# Shaping a nanobody against epoxyqueuosine reductase QueH

The target is epoxyqueuosine reductase QueH from Desulfobulbaceae.

Target sequence: MTKLLLHVCCAPCAVYPTDFLLIRNYDITLFFYNPNIHPFREFQKRKESVEIFAENHNLPVLIDVQYRLTEFIRSVVFREKSRCSVCQQMRIKETALFAKNNGFDAFSTSLLYSKYQNHEEIRQQCLDLSKSLGIQFFYHDFREGWKIGIESSIAQGLYRQSYCGCIYSEQDRYDKSLRKKGKDNGEHDRSGYQQ

Starting nanobody, numbered sequentially along the chain: EVQLQESGGGLVQAGGSLRLSCAASGSTLSKYWNGWYRQAPGKQREVVAVITTDGTTIYVDSVKGRFTISRDNAKNTVYLQMNSLKPEDTAVYYCNVDDDDYGYYEEWGKGTLVTVSS

The predicted pose of the binder on its target:
């Protein structure tokens, strides 16, 4: 069986990619490495939810327990318009390096499940890392399972996060002054995450 | 801004039924995913049921077959019909609206208490 390291951002985002890989007889290990999650209590909730998800599915999981606020902020200062690209690169780079150095055959990421992230940029970053590090990247467009993943995550009662994870996305969610500035009533501007 | 008001909570014997209502103002409920969540003392708030913008209903496994979520667009109200109630269903029940349930817009009601006695 192919030994695959799967980066996971959260429990709901892991459901469909995990099911997809298990059905195809991959030997998966979950990898929680998300320096982008703020504030600290939200980081703890997402970490705990991934631990519960892994336990319930009898999957091994590797957890980065550090709350990496300073590292994330320093990486995106003066680059806030393109922060999602930096955020994605931080997470997939660590995943690819860990997979290379720890006897995995391949890596992939639950970021490929997101409708809100720039899918092609994530794919290209992963391909570049695969080439430069000599570790296989497993590509699949997990967005095909968006609806199925949501339905399953609700059925399982998984913790449901309210924003992408970073302090800037937290502001986008809760800062009501941003809601008034031209967003359609009742519809959120999703393009902010792709830039 | 959407404002949400829950009603219909109360004390009920195990095996009984309650119907919760969530009336909305300030916007049309059908523009959003509508959900019912619950929080028992000392526990995290958990999802119970969701109805999507296209009318798809989704339930947590523990209530499937006992609870029914529905939406009346003319009354701008979402309902939770709770049948075969168990003491473990005791909680404060909250309705919400959310943008695709992963989006950047979310509003909650103030909650209504449901107590199921054995």

All structures here are models, and every statement about binding is a prediction from a computed interface score, not a measurement.

## 1. What do tyrosine 102 to lysine and tyrosine 104 to arginine do?

This mutant is predicted to bind about as well as the starting design, which remains the template. In the binder's CDR3 loop, Tyr102 lies against the target's Tyr116 and Trp146, while lysine reaches only Tyr116. Position 104 trades packing on the target's Tyr193 for a backbone hydrogen bond to Arg179, and the binder's Asp100 loses its salt bridge to the target's Lys115. Neither tyrosine appears essential.

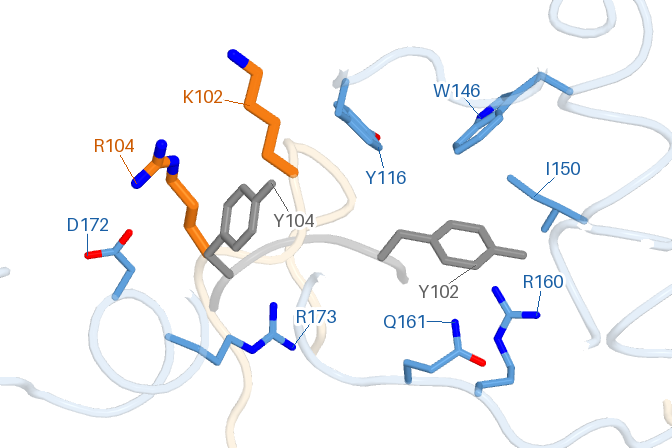
Tyrosine 102 to lysine and tyrosine 104 to arginine near the target's Tyr116, Trp146 and Arg173, with old side chains gray, new ones orange and target residues blue. These views use one predicted model apiece and draw its polar contacts as dashes; the text goes by what most predictions agree on, which may be fewer bonds.

## 2. Does serine 27 to threonine matter?

The modelled interaction is essentially unchanged, and the template stays. Neither side chain at this CDR1 position touches the target steadily, so the added methyl group probably has nothing to act on.

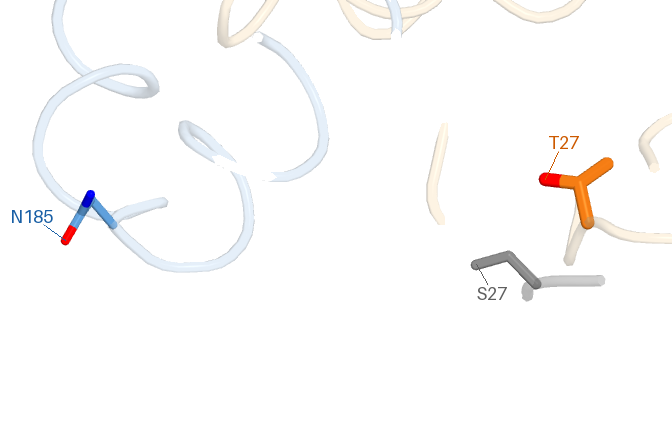
Serine 27 to threonine, shown with the target's Asn185.

## 3. What follows from tryptophan 33 to methionine, tyrosine 104 to glutamate and tyrosine 105 to tryptophan?

The modelled interface deteriorates, so the template is kept. CDR1's Trp33 rests on the target's Ile150, whereas methionine only grazes Arg160. The binder's Glu104 gives up packing on the target's Tyr193, although Trp105 still leans on Arg179. The pose shifts and the salt bridge to the target's Lys115 disappears. Lost ring packing is a plausible cause, but no single replacement can be blamed.

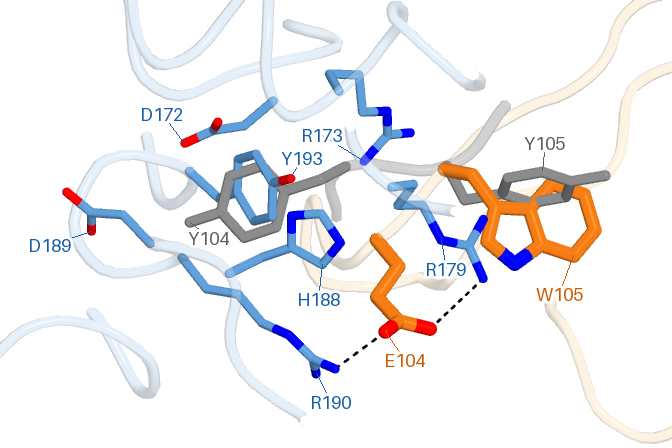
Tyrosine 104 to glutamate and tyrosine 105 to tryptophan near the target's Arg173, Arg179 and Tyr193.

## 4. How do tyrosine 102 to lysine and glycine 103 to methionine fare?

The mutant is level with the template by the score and is not adopted. The binder's Tyr102 packing and Gly103's backbone hydrogen bond to the target's Arg173 both go, and neither new side chain finds a steady partner. The binder's Tyr104 gains a backbone bond to the target's Arg179, while the Lys115 salt bridge is lost. These contacts do not explain why the score holds.

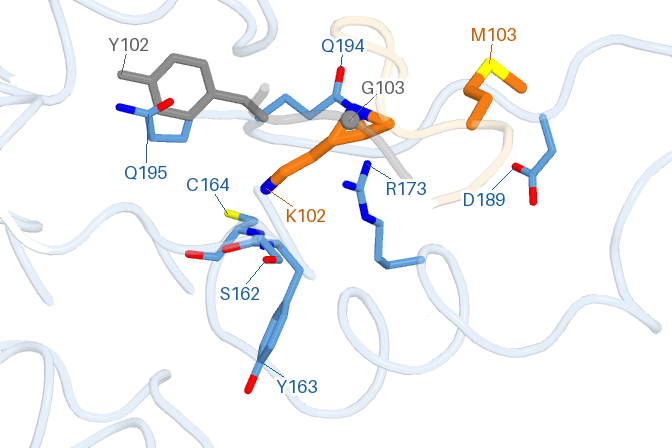
Tyrosine 102 to lysine and glycine 103 to methionine near the target's Ser162, Tyr163 and Arg173, with the old binder laid onto the new pose.

## 5. What about tyrosine 32 to leucine, tyrosine 102 to leucine and glutamate 106 to tyrosine?

Predicted binding is about the same, leaving the template in place. CDR1 position 32 has no steady contact either way, and the binder's Leu102 merely brushes the target's Tyr116. The binder's Glu106 hydrogen-bonds to the target's Ser162 and forms a salt bridge with Arg173; tyrosine packs against both instead, which may compensate.

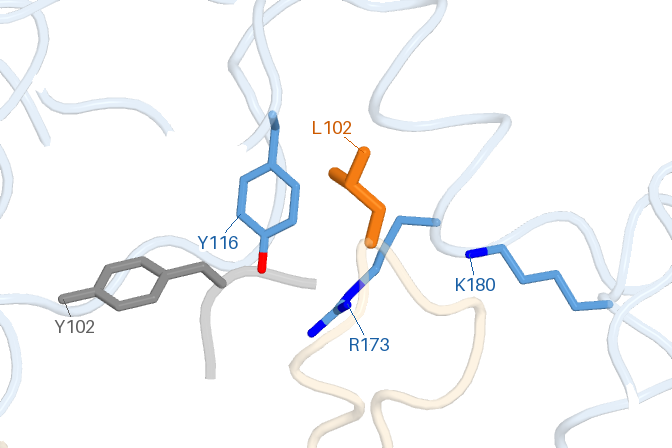
Tyrosine 102 to leucine near the target's Tyr116 and Arg173, with the old binder laid onto the new pose.

## 6. What does tyrosine 104 to phenylalanine change?

The modelled interface holds steady, as does the template. Without its hydroxyl, the binder's ring leaves the target's Tyr193 for Asp172, His188 and Arg190, apparently an even exchange.

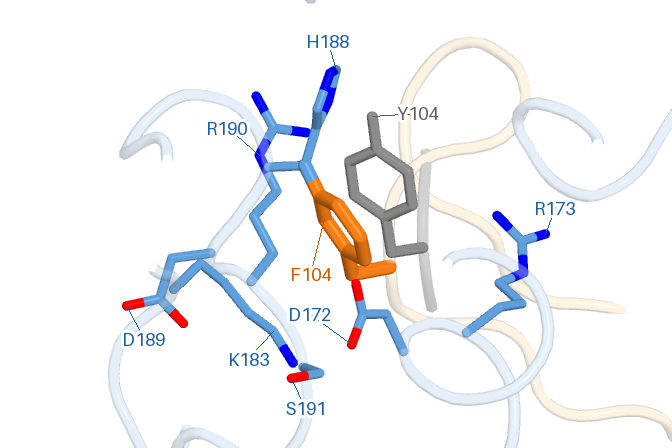
Tyrosine 104 to phenylalanine near the target's Asp172, His188 and Arg190.

## 7. What is the effect of aspartate 54 to asparagine?

This mutant is predicted to bind more weakly and is set aside. CDR2's Asp54 sits just within reach of the target's Lys147, while neutral asparagine makes no steady contact. Salt bridges from the binder's Glu1 and Asp100 also vanish, along with Val47's packing on the target's Arg160. Attraction between acid and lysine may help position the binder even without close contact.

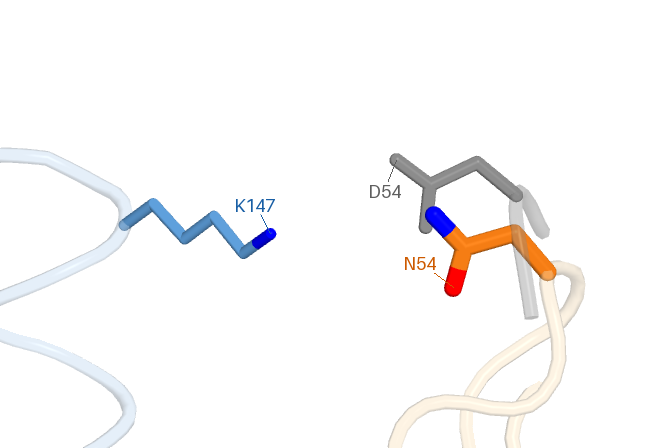
Aspartate 54 to asparagine beside the target's Lys147.

## 8. How do aspartate 98 to serine, tyrosine 102 to lysine and glycine 103 to methionine combine?

The modelled interaction gets stronger, and this mutant becomes the template. The binder's Ser98 gives up aspartate's salt bridge to the target's Arg173, which now hydrogen-bonds to the backbone of both Lys102 and Met103. The lysine packs on the target's Arg160, and the methionine settles among Ser162, Tyr163, Cys164 and Tyr193. The binder's Asp100 adds contacts with the target's Trp146, Ile150 and Arg160.

Only Ser98 separates this mutant from mutant 4. Removing that salt bridge may let CDR3 rearrange so that the other two replacements find partners.

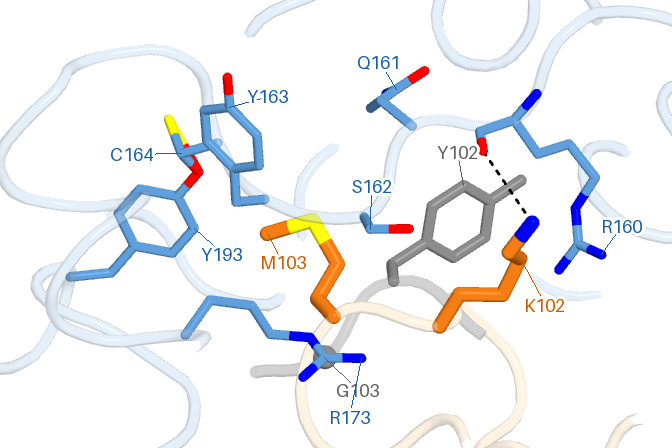
Tyrosine 102 to lysine and glycine 103 to methionine among the target's Arg160, Tyr163, Arg173 and Tyr193.

## 9. What comes of aspartate 54 to serine, aspartate 100 to tryptophan and glutamate 106 to aspartate?

Predicted binding is far worse, with no reliable placement of the binder, and the template stands. The replacements remove the acid near the target's Lys147, put a bulky ring in place of the acid that engages Lys115 and Trp146, and shorten the one that bonds to Ser162. Any of these could contribute.

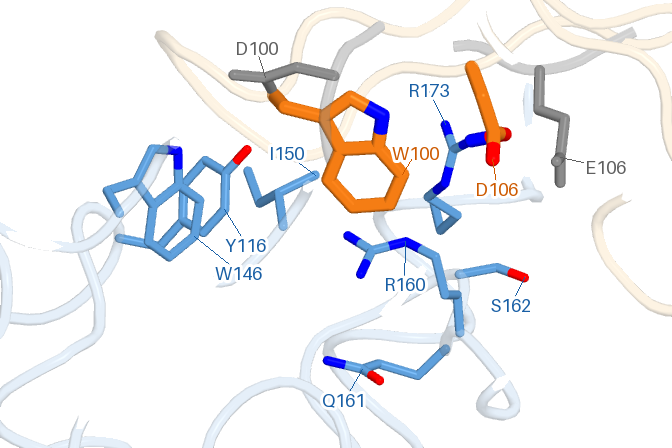
Aspartate 100 to tryptophan and glutamate 106 to aspartate near the target's Trp146, Arg160 and Ser162.

## 10. Does aspartate 100 to glutamate make a difference?

The mutant is superior by the score and takes over as template. The longer acid keeps the packing on the target's Ile150 and the backbone bond to Arg160, but its links to Lys115 and Trp146 are not steady in this model. The binder's Asp99 also loses a salt bridge to the target's Arg190. The contacts do not account for the gain.

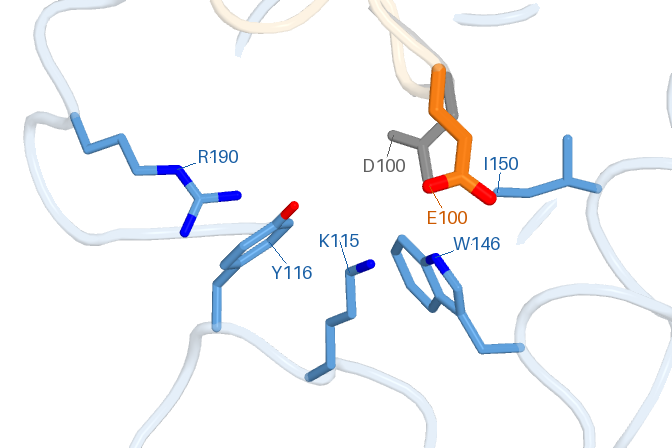
Aspartate 100 to glutamate near the target's Lys115, Trp146 and Ile150.

## 11. What do valine 50 to tyrosine and tyrosine 104 to phenylalanine bring?

This mutant is predicted to bind more tightly, and both replacements enter the template. CDR2's Tyr50 packs on the target's Ile154 as valine did, with a broader surface. The binder's Trp33 joins it there as Val47 withdraws. Tyr104 only skimmed the target, whereas Phe104 packs on its Tyr116, His188 and Ser191, and the binder's Glu100 regains the bond to Trp146. Fuller packing may explain the gain, though the two contributions cannot be separated.

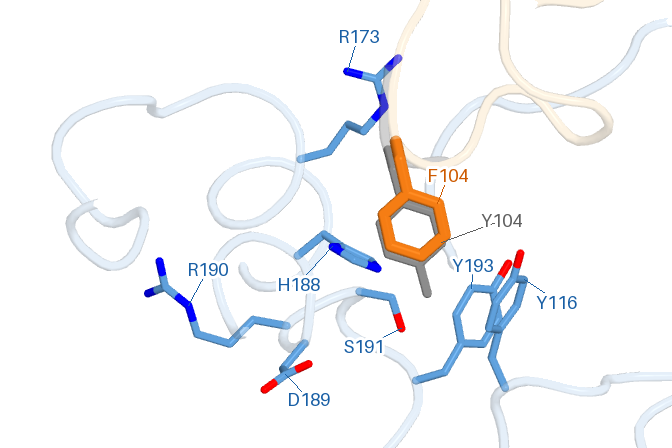
Tyrosine 104 to phenylalanine near the target's Tyr116, His188 and Ser191.

## 12. What happens with isoleucine 58 to tryptophan, glutamate 100 to arginine and tyrosine 105 to phenylalanine?

The modelled interface deteriorates sharply, leaving no trustworthy pose, so the template is retained. CDR2's Ile58 fits against the target's Glu151, Ile154 and Ala155, where tryptophan may be too large. Arginine reverses the charge of Glu100, which in the template pairs with the target's Lys115, so repulsion is plausible. The binder's Tyr105 has little contact to lose.

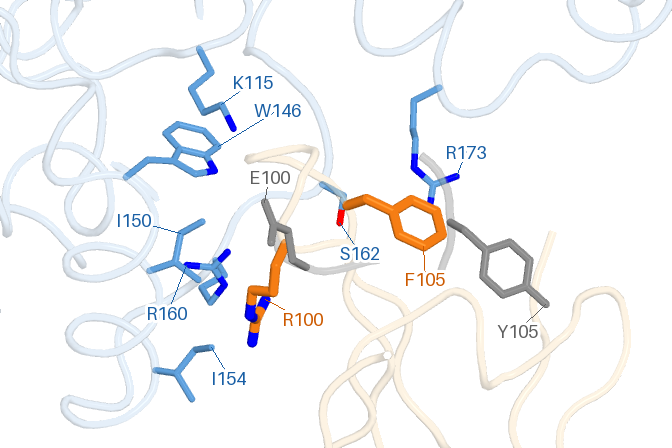
Glutamate 100 to arginine and tyrosine 105 to phenylalanine near the target's Lys115, Trp146 and Arg173.

## 13. How do tyrosine 59 to lysine, aspartate 101 to asparagine and tyrosine 105 to arginine perform?

The modelled interaction gets much weaker, and none is carried forward. Binder positions 59 and 105 still only graze the target's Ala155 and Arg173, respectively. Asn101 keeps aspartate's packing on the target's Tyr116 and Trp146 but loses its hydrogen bond to Tyr116, and the binder's Met103 leaves that ring too. All three replacements make the binder more positive, which may suit this lysine- and arginine-rich surface poorly.

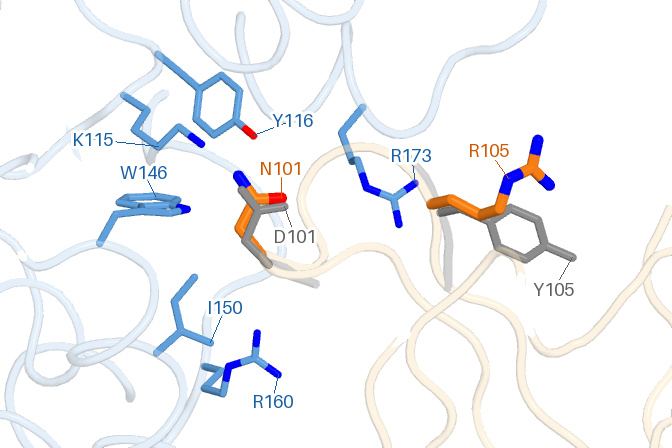
Aspartate 101 to asparagine and tyrosine 105 to arginine near the target's Tyr116, Trp146 and Arg173.

## 14. What results from phenylalanine 104 to tyrosine and glutamate 106 to arginine?

The mutant is far inferior by the score and cannot be docked with confidence; the template stays. The binder's Glu106 lightly touches the target's Ser162 and Arg173, so arginine there could bring like charges together. Earlier templates accommodate Tyr104, making the charge reversal the likelier cause.

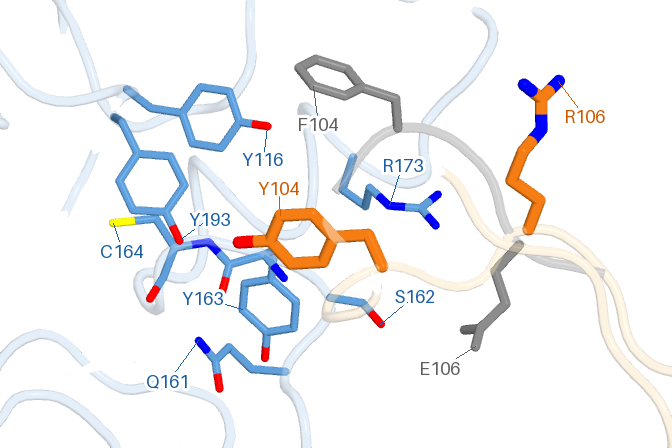
Phenylalanine 104 to tyrosine and glutamate 106 to arginine near the target's Tyr116, Ser162 and Arg173, with the mutant laid onto the template's pose.

## 15. What do glutamate 100 to aspartate and phenylalanine 104 to tyrosine do together?

Predicted binding hardly changes, and the template is kept. The binder's Asp100 makes the same contacts as glutamate, while Tyr104 retains the target's Tyr116 but loses His188 and Ser191. In this setting, having an acid and a ring seems to matter more than which ones.

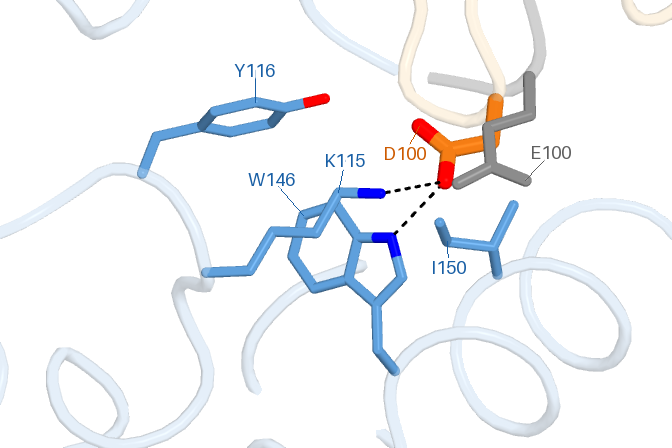
Glutamate 100 to aspartate near the target's Lys115, Trp146 and Ile150.

## What does this target want from a binder?

Mutant 11 is the best design overall and is predicted to bind far better than the start. It carries Tyr50, Ser98, Glu100, Lys102, Met103 and Phe104.

Final sequence: EVQLQESGGGLVQAGGSLRLSCAASGSTLSKYWNGWYRQAPGKQREVVAYITTDGTTIYVDSVKGRFTISRDNAKNTVYLQMNSLKPEDTAVYYCNVSDEDKMFYEEWGKGTLVTVSS

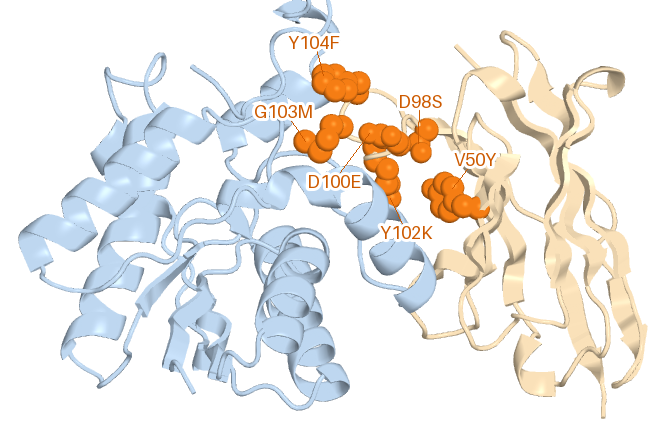
The final complex, with the target pale blue, the binder pale orange and side chains that differ from the start as orange spheres.

The predictions favor hydrophobic cover for the target's helix around Ile150 and Ile154, supplied by the binder's Trp33, Tyr50 and Ile58. They also favor acids at binder positions 54, 100 and 101, facing the target's Lys147, Lys115 and Tyr116, respectively.

In CDR3, they favor serine at 98 together with Lys102 and Met103, whose backbones bond to the target's Arg173 while the methionine packs against Tyr163 and Tyr193. Position 104 suits an aromatic ring beside the target's Tyr116.

Avoid neutralizing Asp54. Bulky residues at binder positions 58 and 100, and added positive charge at 100, 105 or 106, also look unfavorable in the models, although that evidence comes only from combined replacements.